The target is the bifunctional protein PyrR: MGAAGNTGSSGDSRELMSAADVGRTISRIAHQIIEKTALDGPDGPRVVLLGIPTRGVTLADRLARNIGEYSGVEVGHGALDITLYRDDLMQKPPRPLEATSIPAGGIDDALVILVDDVLYSGRSVRSALDALRDVGRPRVVQLAVLVDRGHRELPLRADYVGKNVPTSRSESVHVLLAEHDGADGVVISR

The starting design is a 63-residue minibinder: RRNLMASMKQIEGNGKIYYLYFIEYEEDGKTKELHRKVKYKQTVNGKLPMKRLMDFREEFLAQ

Structure prediction before any mutation:
Amino acid sequence: MGAAGNTGSSGDSRELMSAADVGRTISRIAHQIIEKTALDGPDGPRVVLLGIPTRGVTLADRLARNIGEYSGVEVGHGALDITLYRDDLMQKPPRPLEATSIPAGGIDDALVILVDDVLYSGRSVRSALDALRDVGRPRVVQLAVLVDRGHRELPLRADYVGKNVPTSRSESVHVLLAEHDGADGVVISR
Amino acid sequence: RRNLMASMKQIEGNGKIYYLYFIEYEEDGKTKELHRKVKYKQTVNGKLPMKRLMDFREEFLAQ
Repeated sequence: MGAAGNTGSSGDSRELMSAADVGRTISRIAHQIIEKTALDGPDGPRVVLLGIPTRGVTLADRLARNIGEYSGVEVGHGALDITLYRDDLMQKPPRPLEATSIPAGGIDDALVILVDDVLYSGRSVRSALDALRDVGRPRVVQLAVLVDRGHRELPLRADYVGKNVPTSRSESVHVLLAEHDGADGVVISR
Repeated sequence: RRNLMASMKQIEGNGKIYYLYFIEYEEDGKTKELHRKVKYKQTVNGKLPMKRLMDFREEFLAQ
């Protein structure tokens, strides 16, 4: 049986997306958001991107910049900490991160786009939806993710997906962003 | 007044943990900030810290 292996040079990992792939994918998602929401039209909605920390926030910042560049319309963006809305009852101190930042105008009557790096079980998205109830009353909520790795445990999906990647439960998907990791990429490891 | 950003983060001081709320706003063409430090561990009147941040923002906007 021929085994032309994909050998990862860094142990048991392989690349799913190069830095160029990540850049092109983020650009595509930004264009899809502009097109689907019609945010640059005469009665376009007020769009607000809220990233789920940590890498979701960086992705939201990049998407907002691209949307501004491509459409000429500046969209609000910020961060939404979900720690206190997780459905486990364990009492752990929250980690000291940039937890929440809500841009000018708040989210009332806005089209909110939640941004995360990887969609897996969907439980973090459910926690984000719970958190939004304490922030305001958006008119619409959408979801953008760079990677959908499958294995949903809840009946939800993203409105914008960078890459659909079939995975086993034993695999780990890692999104790398230059701001945190020194380079852009997506790798899968065992 | 015009709110530009409402945010919160966790801070630690003297062995205690707090939430620090920020309201960035514009007044007379200048950007200014308000801060409020609140206890970390408690719901207050049944409200979690994020709801209290948004209430603080609404108090500011009502002035």

The site centres on a PyrR strand, T100 to P103, with neighbouring loops and a helix. The binder's first strand pairs with it, making backbone hydrogen bonds from L4, A6 and M8 to target A104, I102 and T100, while M5 lies across target S101, I102 and P103. From the binder's helix, L48 and P49 meet target loop residues Y85 and L84, and M50, K51 and M54 reach the target helix around D134 and V135. All structures and binding effects here are computed, not measured.

With Y40R/L53D, the binder may well hold PyrR far less avidly, the prediction suggests. Y40, in a binder loop, only grazes target P93, and L53, on the helix, only grazes T100, yet the mutant has no reliable placement on the target. A charge at 53 could disturb the helix's packing within the binder, although the two mutations cannot be separated. The starting design stays.

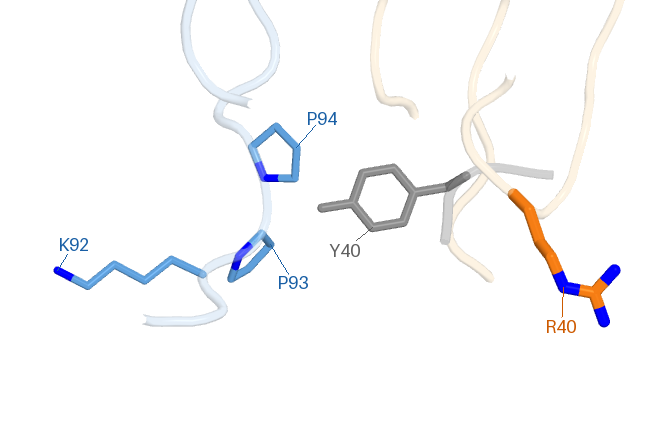
Y40R laid onto the earlier pose near target K92, P93 and P94, with the old side chain gray, the new one orange and target residues blue. Only one of the repeated predictions is pictured each time, with dashes for its possible hydrogen bonds; the text counts only contacts that most of the models share.

For M8V, the predicted call is far worse. Binder M8 both pairs with the backbone of target T100 and rests its side chain against that residue; with valine, no convincing complex emerges. Valine generally suits a strand but has much less reach, so lost packing may contribute, at least in this sequence background. The mutant is set aside.

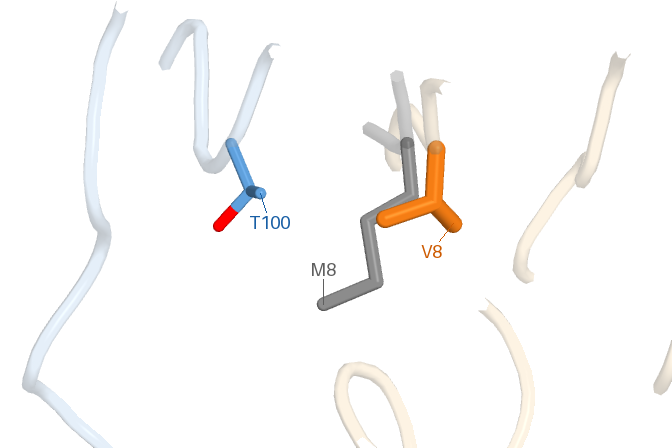
M8V laid onto the earlier pose beside target T100.

Modelled binding after M8V/G13E improves greatly. V8 keeps the backbone hydrogen bond to target T100 without methionine's packing, and binder K9 now settles against target A99. Position 13 has no lasting contact with PyrR as either residue, yet G13E is all that separates this mutant from the previous one. Replacing a flexible glycine may steady the first strand, though the contacts do not show why the swing is so large. The pair goes forward as the best design so far.

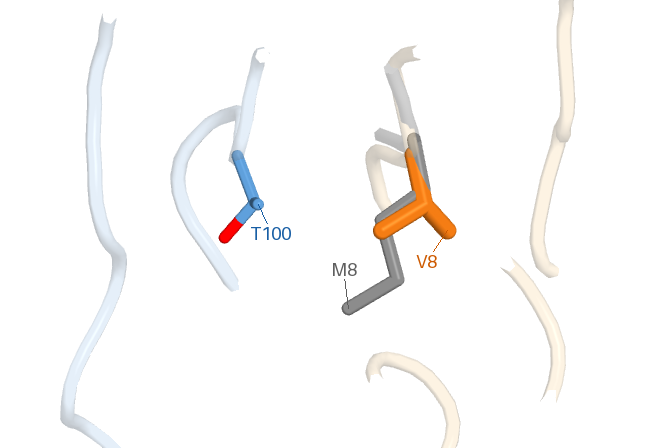
M8V beside target T100.

If M5V/L53S is applied, binding is expected to fall steeply. Binder M5 spans target S101, I102 and P103, while L53 just brushes T100 and I102; the mutant cannot be placed with confidence. Valine may cover too little of the target strand, or serine may deprive the binder's helix of hydrophobic support. Both polar replacements of L53 accompany large losses, but neither comes alone.

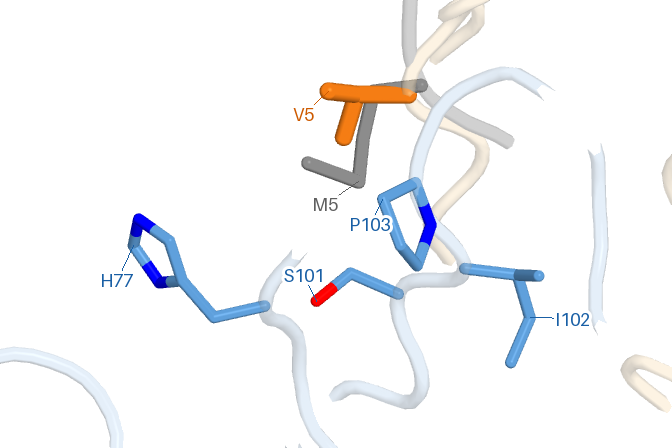
M5V laid onto the earlier pose near target H77, S101, I102 and P103.

Looking at P49V, the prediction is that it enhances binding. The binder's proline touches target L84 and L97, whereas valine keeps only L84. Around it the interface shifts: binder G46 and K47 gain backbone hydrogen bonds to target Y85, and binder S7 gains a hydrogen bond to S101. Binder L48, M50 and K51 give up their packing against Y85, L80 and D134, respectively. Removing proline restores a backbone NH and plausibly lets the start of the helix sit better against the target loop. P49V is carried forward.

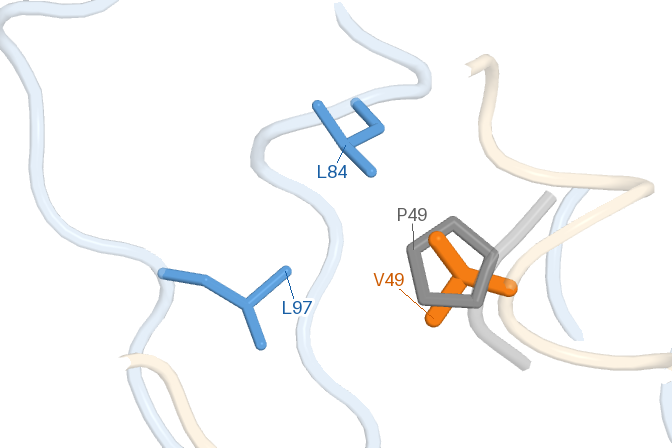
P49V with target L84 and L97.

With N3K/I17W, the modelled binder may well bind less avidly. N3 only skims target A104, while K3 forms a salt bridge with target E74. On the binder's second strand, W17 reaches target P96 where isoleucine had no regular partner, and binder L4 adds packing against A104. These added contacts do not explain the decline, and neither mutation is kept.

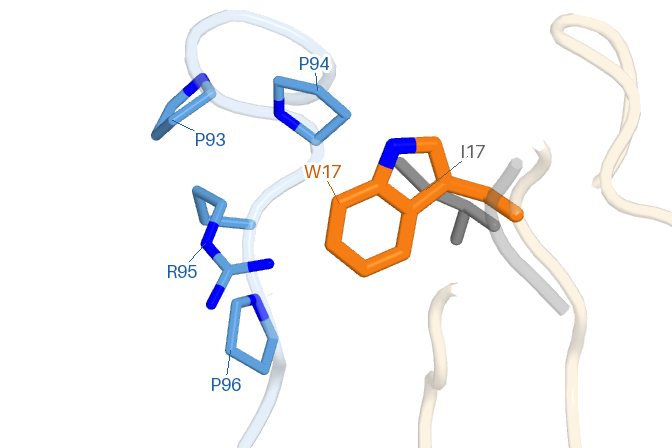
I17W near target P93, P94, R95 and P96.

For N3L, the computed call is better. Leucine turns asparagine's glancing approach to target A104 into real packing, and binder R57 gains a hydrogen bond to the backbone of that same residue. A nonpolar side chain is a natural partner for alanine's methyl group and probably helps seat this end of the strand. N3L joins the best design so far.

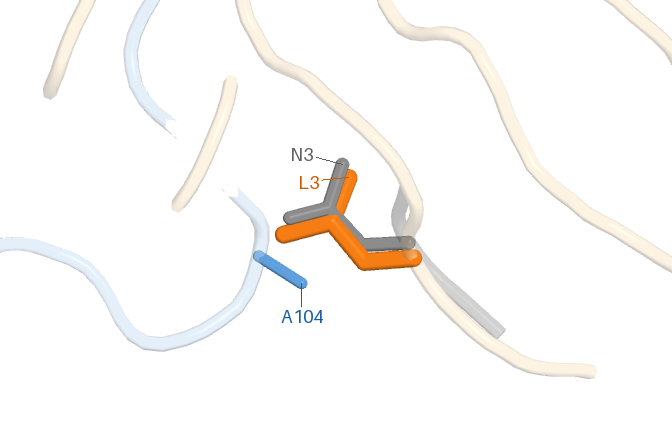
N3L beside target A104.

Predicted binding after M54I deteriorates sharply. M54 extends from the binder's helix to target V135, and with isoleucine there is no dependable bound arrangement. Both residues are hydrophobic, so shape is the likely issue: isoleucine is shorter and branches next to the backbone, whereas methionine can bend to fit between the helices. M54 stays.

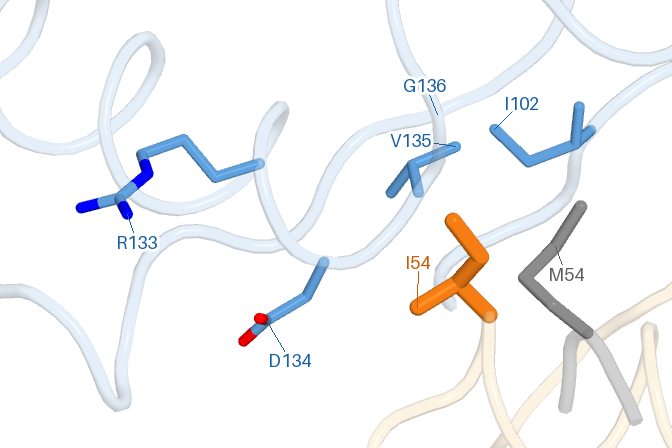
M54I with target I102, D134 and V135.

If R57S is introduced, binding is predicted to go down. The binder's arginine donates a hydrogen bond to the backbone of target A104, and serine makes no persistent contact in its place. It is presumably too short to bridge the gap from the helix, which argues for keeping arginine.

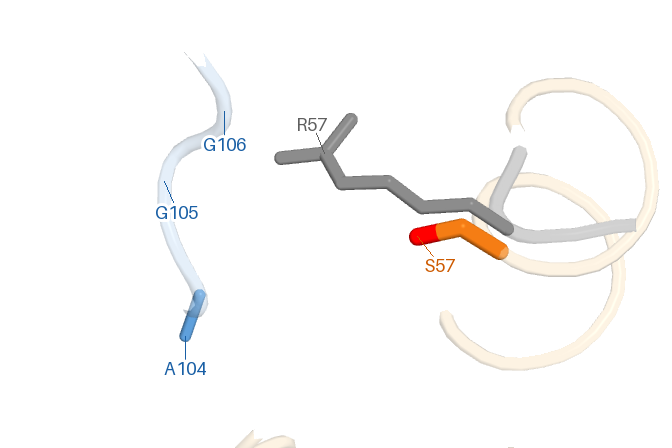
R57S near target A104, G105 and G106.

Turning to L4D/A6V, the pair does essentially nothing to predicted binding. Binder positions 4 and 6 keep their backbone hydrogen bonds to target A104 and I102. Those bonds need no particular side chain, which probably explains why even a change from leucine to aspartate is tolerated here. The best design so far is unchanged.

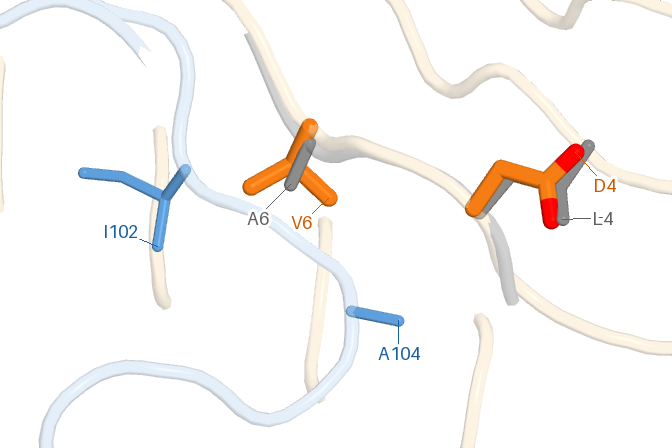
L4D and A6V with target I102 and A104.

With V44D, the binder may well bind much as before, going by the computation. This binder loop position has no sustained contact with PyrR as valine or as aspartate. The new carboxylate presumably sits in solvent, where it costs little and offers little, and it is not adopted.

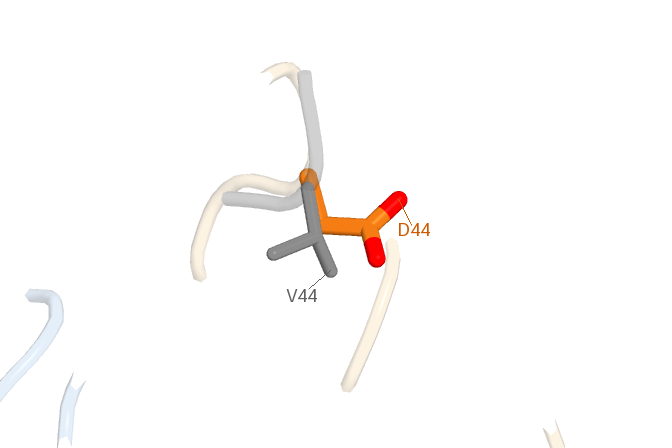
V44D, with no target residue near enough to be drawn.

For L4I/K47R, the predicted call is no real difference. I4 preserves the backbone pairing with target A104. On the binder's helix, R47 does what lysine does in the best design so far: it makes a backbone hydrogen bond to target Y85, lies against D134 and forms a salt bridge with it. Either long, positive side chain seems to suit that aspartate. L4 and K47 remain.

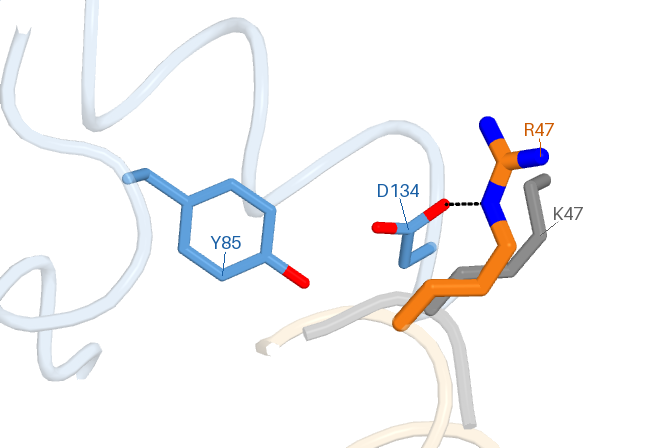
K47R with target Y85 and D134.

Computed binding after V8W deteriorates badly. Tryptophan retains the backbone bond to target T100 and adds packing against D81, A99 and T100. Its neighbours on the binder strand pay for this: S7 loses its hydrogen bond to target S101, K9 comes away from A99, and Q10 from L97. The bulky indole seems to fit only by displacing the strand around it, so valine stays.

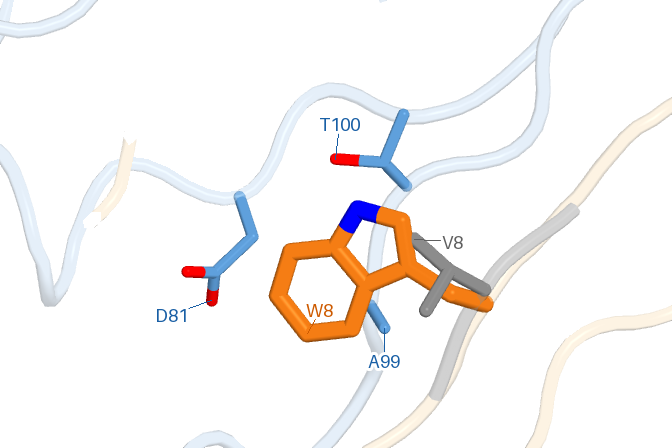
V8W among target D81, A99 and T100.

If L4V is applied, binding is expected to stay flat. Valine makes the same backbone hydrogen bond to target A104 as leucine. This agrees with the aspartate and isoleucine mutants, and suggests that binder position 4 contributes mainly through its main chain. Leucine is retained.

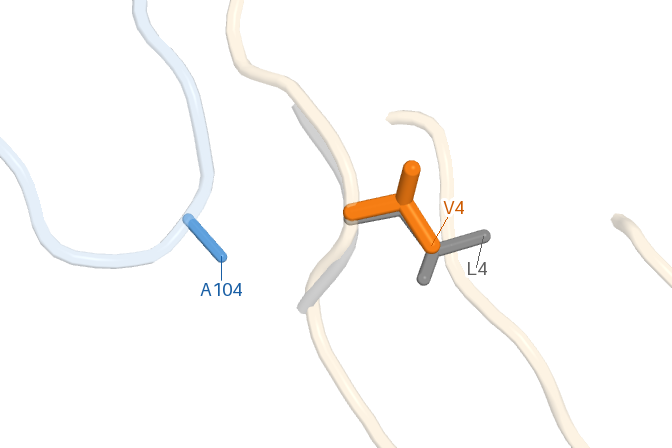
L4V beside target A104.

Taking M5D, the prediction is that it reduces binding. The binder's methionine covers target S101, I102 and P103, while aspartate offers only a hydrogen bond to S101, and binder S7 loses its own bond to that serine. In effect one polar contact replaces another while the packing disappears, a likely reason for the loss. M5 is kept.

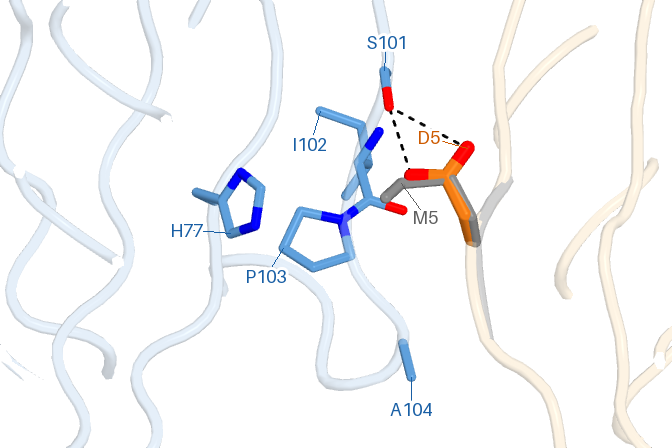
M5D with target H77, S101, I102, P103 and A104.

With L4W/R57T, the binder is predicted to bind far less avidly. W4 loses the backbone hydrogen bond and scarcely meets target A104, and T57 lacks arginine's bond to the same residue. The drop is larger than with R57S, hinting that position 4 has a size limit, but threonine is not tested alone and the blame cannot be divided. Neither mutation goes forward.

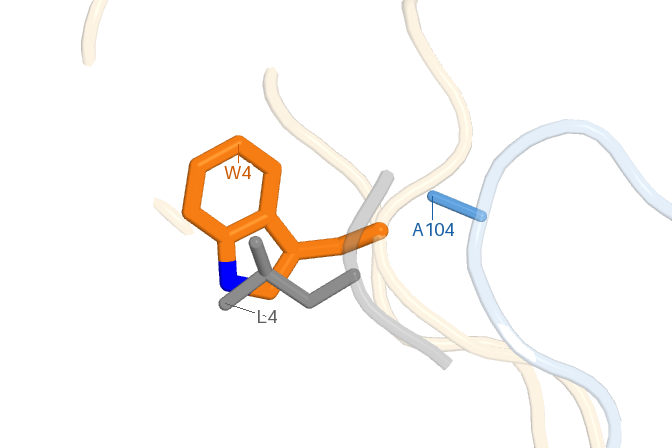
L4W beside target A104.

For G46M, the computed call is far worse. Glycine, at the start of the binder's helix, makes a backbone hydrogen bond to target Y85. Methionine instead lays its side chain against L84 and Y85, while binder K47 also loses its bond to Y85 and binder Y19 leaves target L97. The likely reading is that glycine allows a close approach, or a backbone conformation, that methionine cannot match.

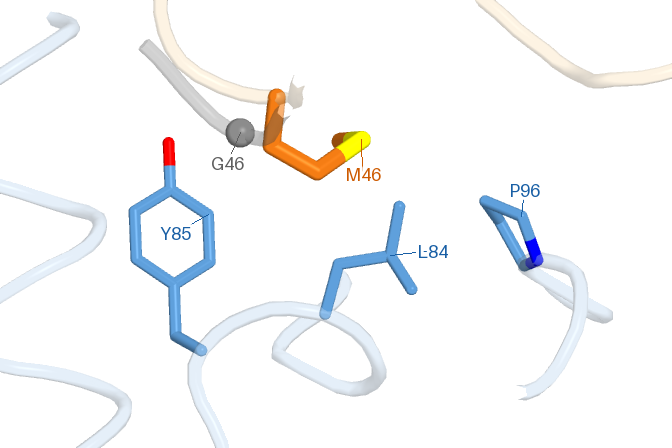
G46M near target L84, Y85 and P96.

The best design overall carries N3L/M8V/G13E/P49V and is predicted to bind far better than the start: RRLLMASVKQIEENGKIYYLYFIEYEEDGKTKELHRKVKYKQTVNGKLVMKRLMDFREEFLAQ

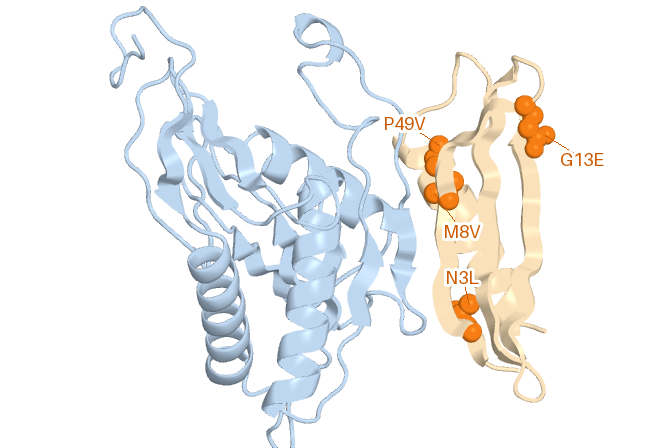
The whole final complex, with PyrR pale blue, the binder pale orange and the side chains that differ from the start as orange spheres.

Against PyrR, the predictions favor a binder strand whose backbone at positions 4, 6 and 8 pairs with target A104, I102 and T100. Modest side chains serve at these positions, with some freedom at 4. Along that strand they favor leucine at 3 against target A104, methionine at 5 across S101 to P103, and serine at 7 bonded to S101, with binder K9 and Q10 resting on A99 and L97. Valine at 8 is favored only alongside glutamate at 13, a reminder that a residue with no direct contact can matter.

On the binder's helix, the predictions favor glycine at 46 and valine over proline at 49, an arrangement that lets the backbone bond to target Y85. They also favor lysine or arginine at 47 for target D134, methionine at 54 for V135, and arginine at 57 to reach the backbone of A104. Binder M50 sits among target Y85, T100, D134 and V135, though it is never varied.

The things to avoid are tryptophan at 8, a large side chain at 46, aspartate at 5, and shorter replacements at 54 or 57. Polar residues at 53 and tryptophan at 4 are suspect too, on the weaker evidence of paired mutations. Extra packing is a poor trade in these models when it costs the hydrogen bonds that hold the strand and helix against the target.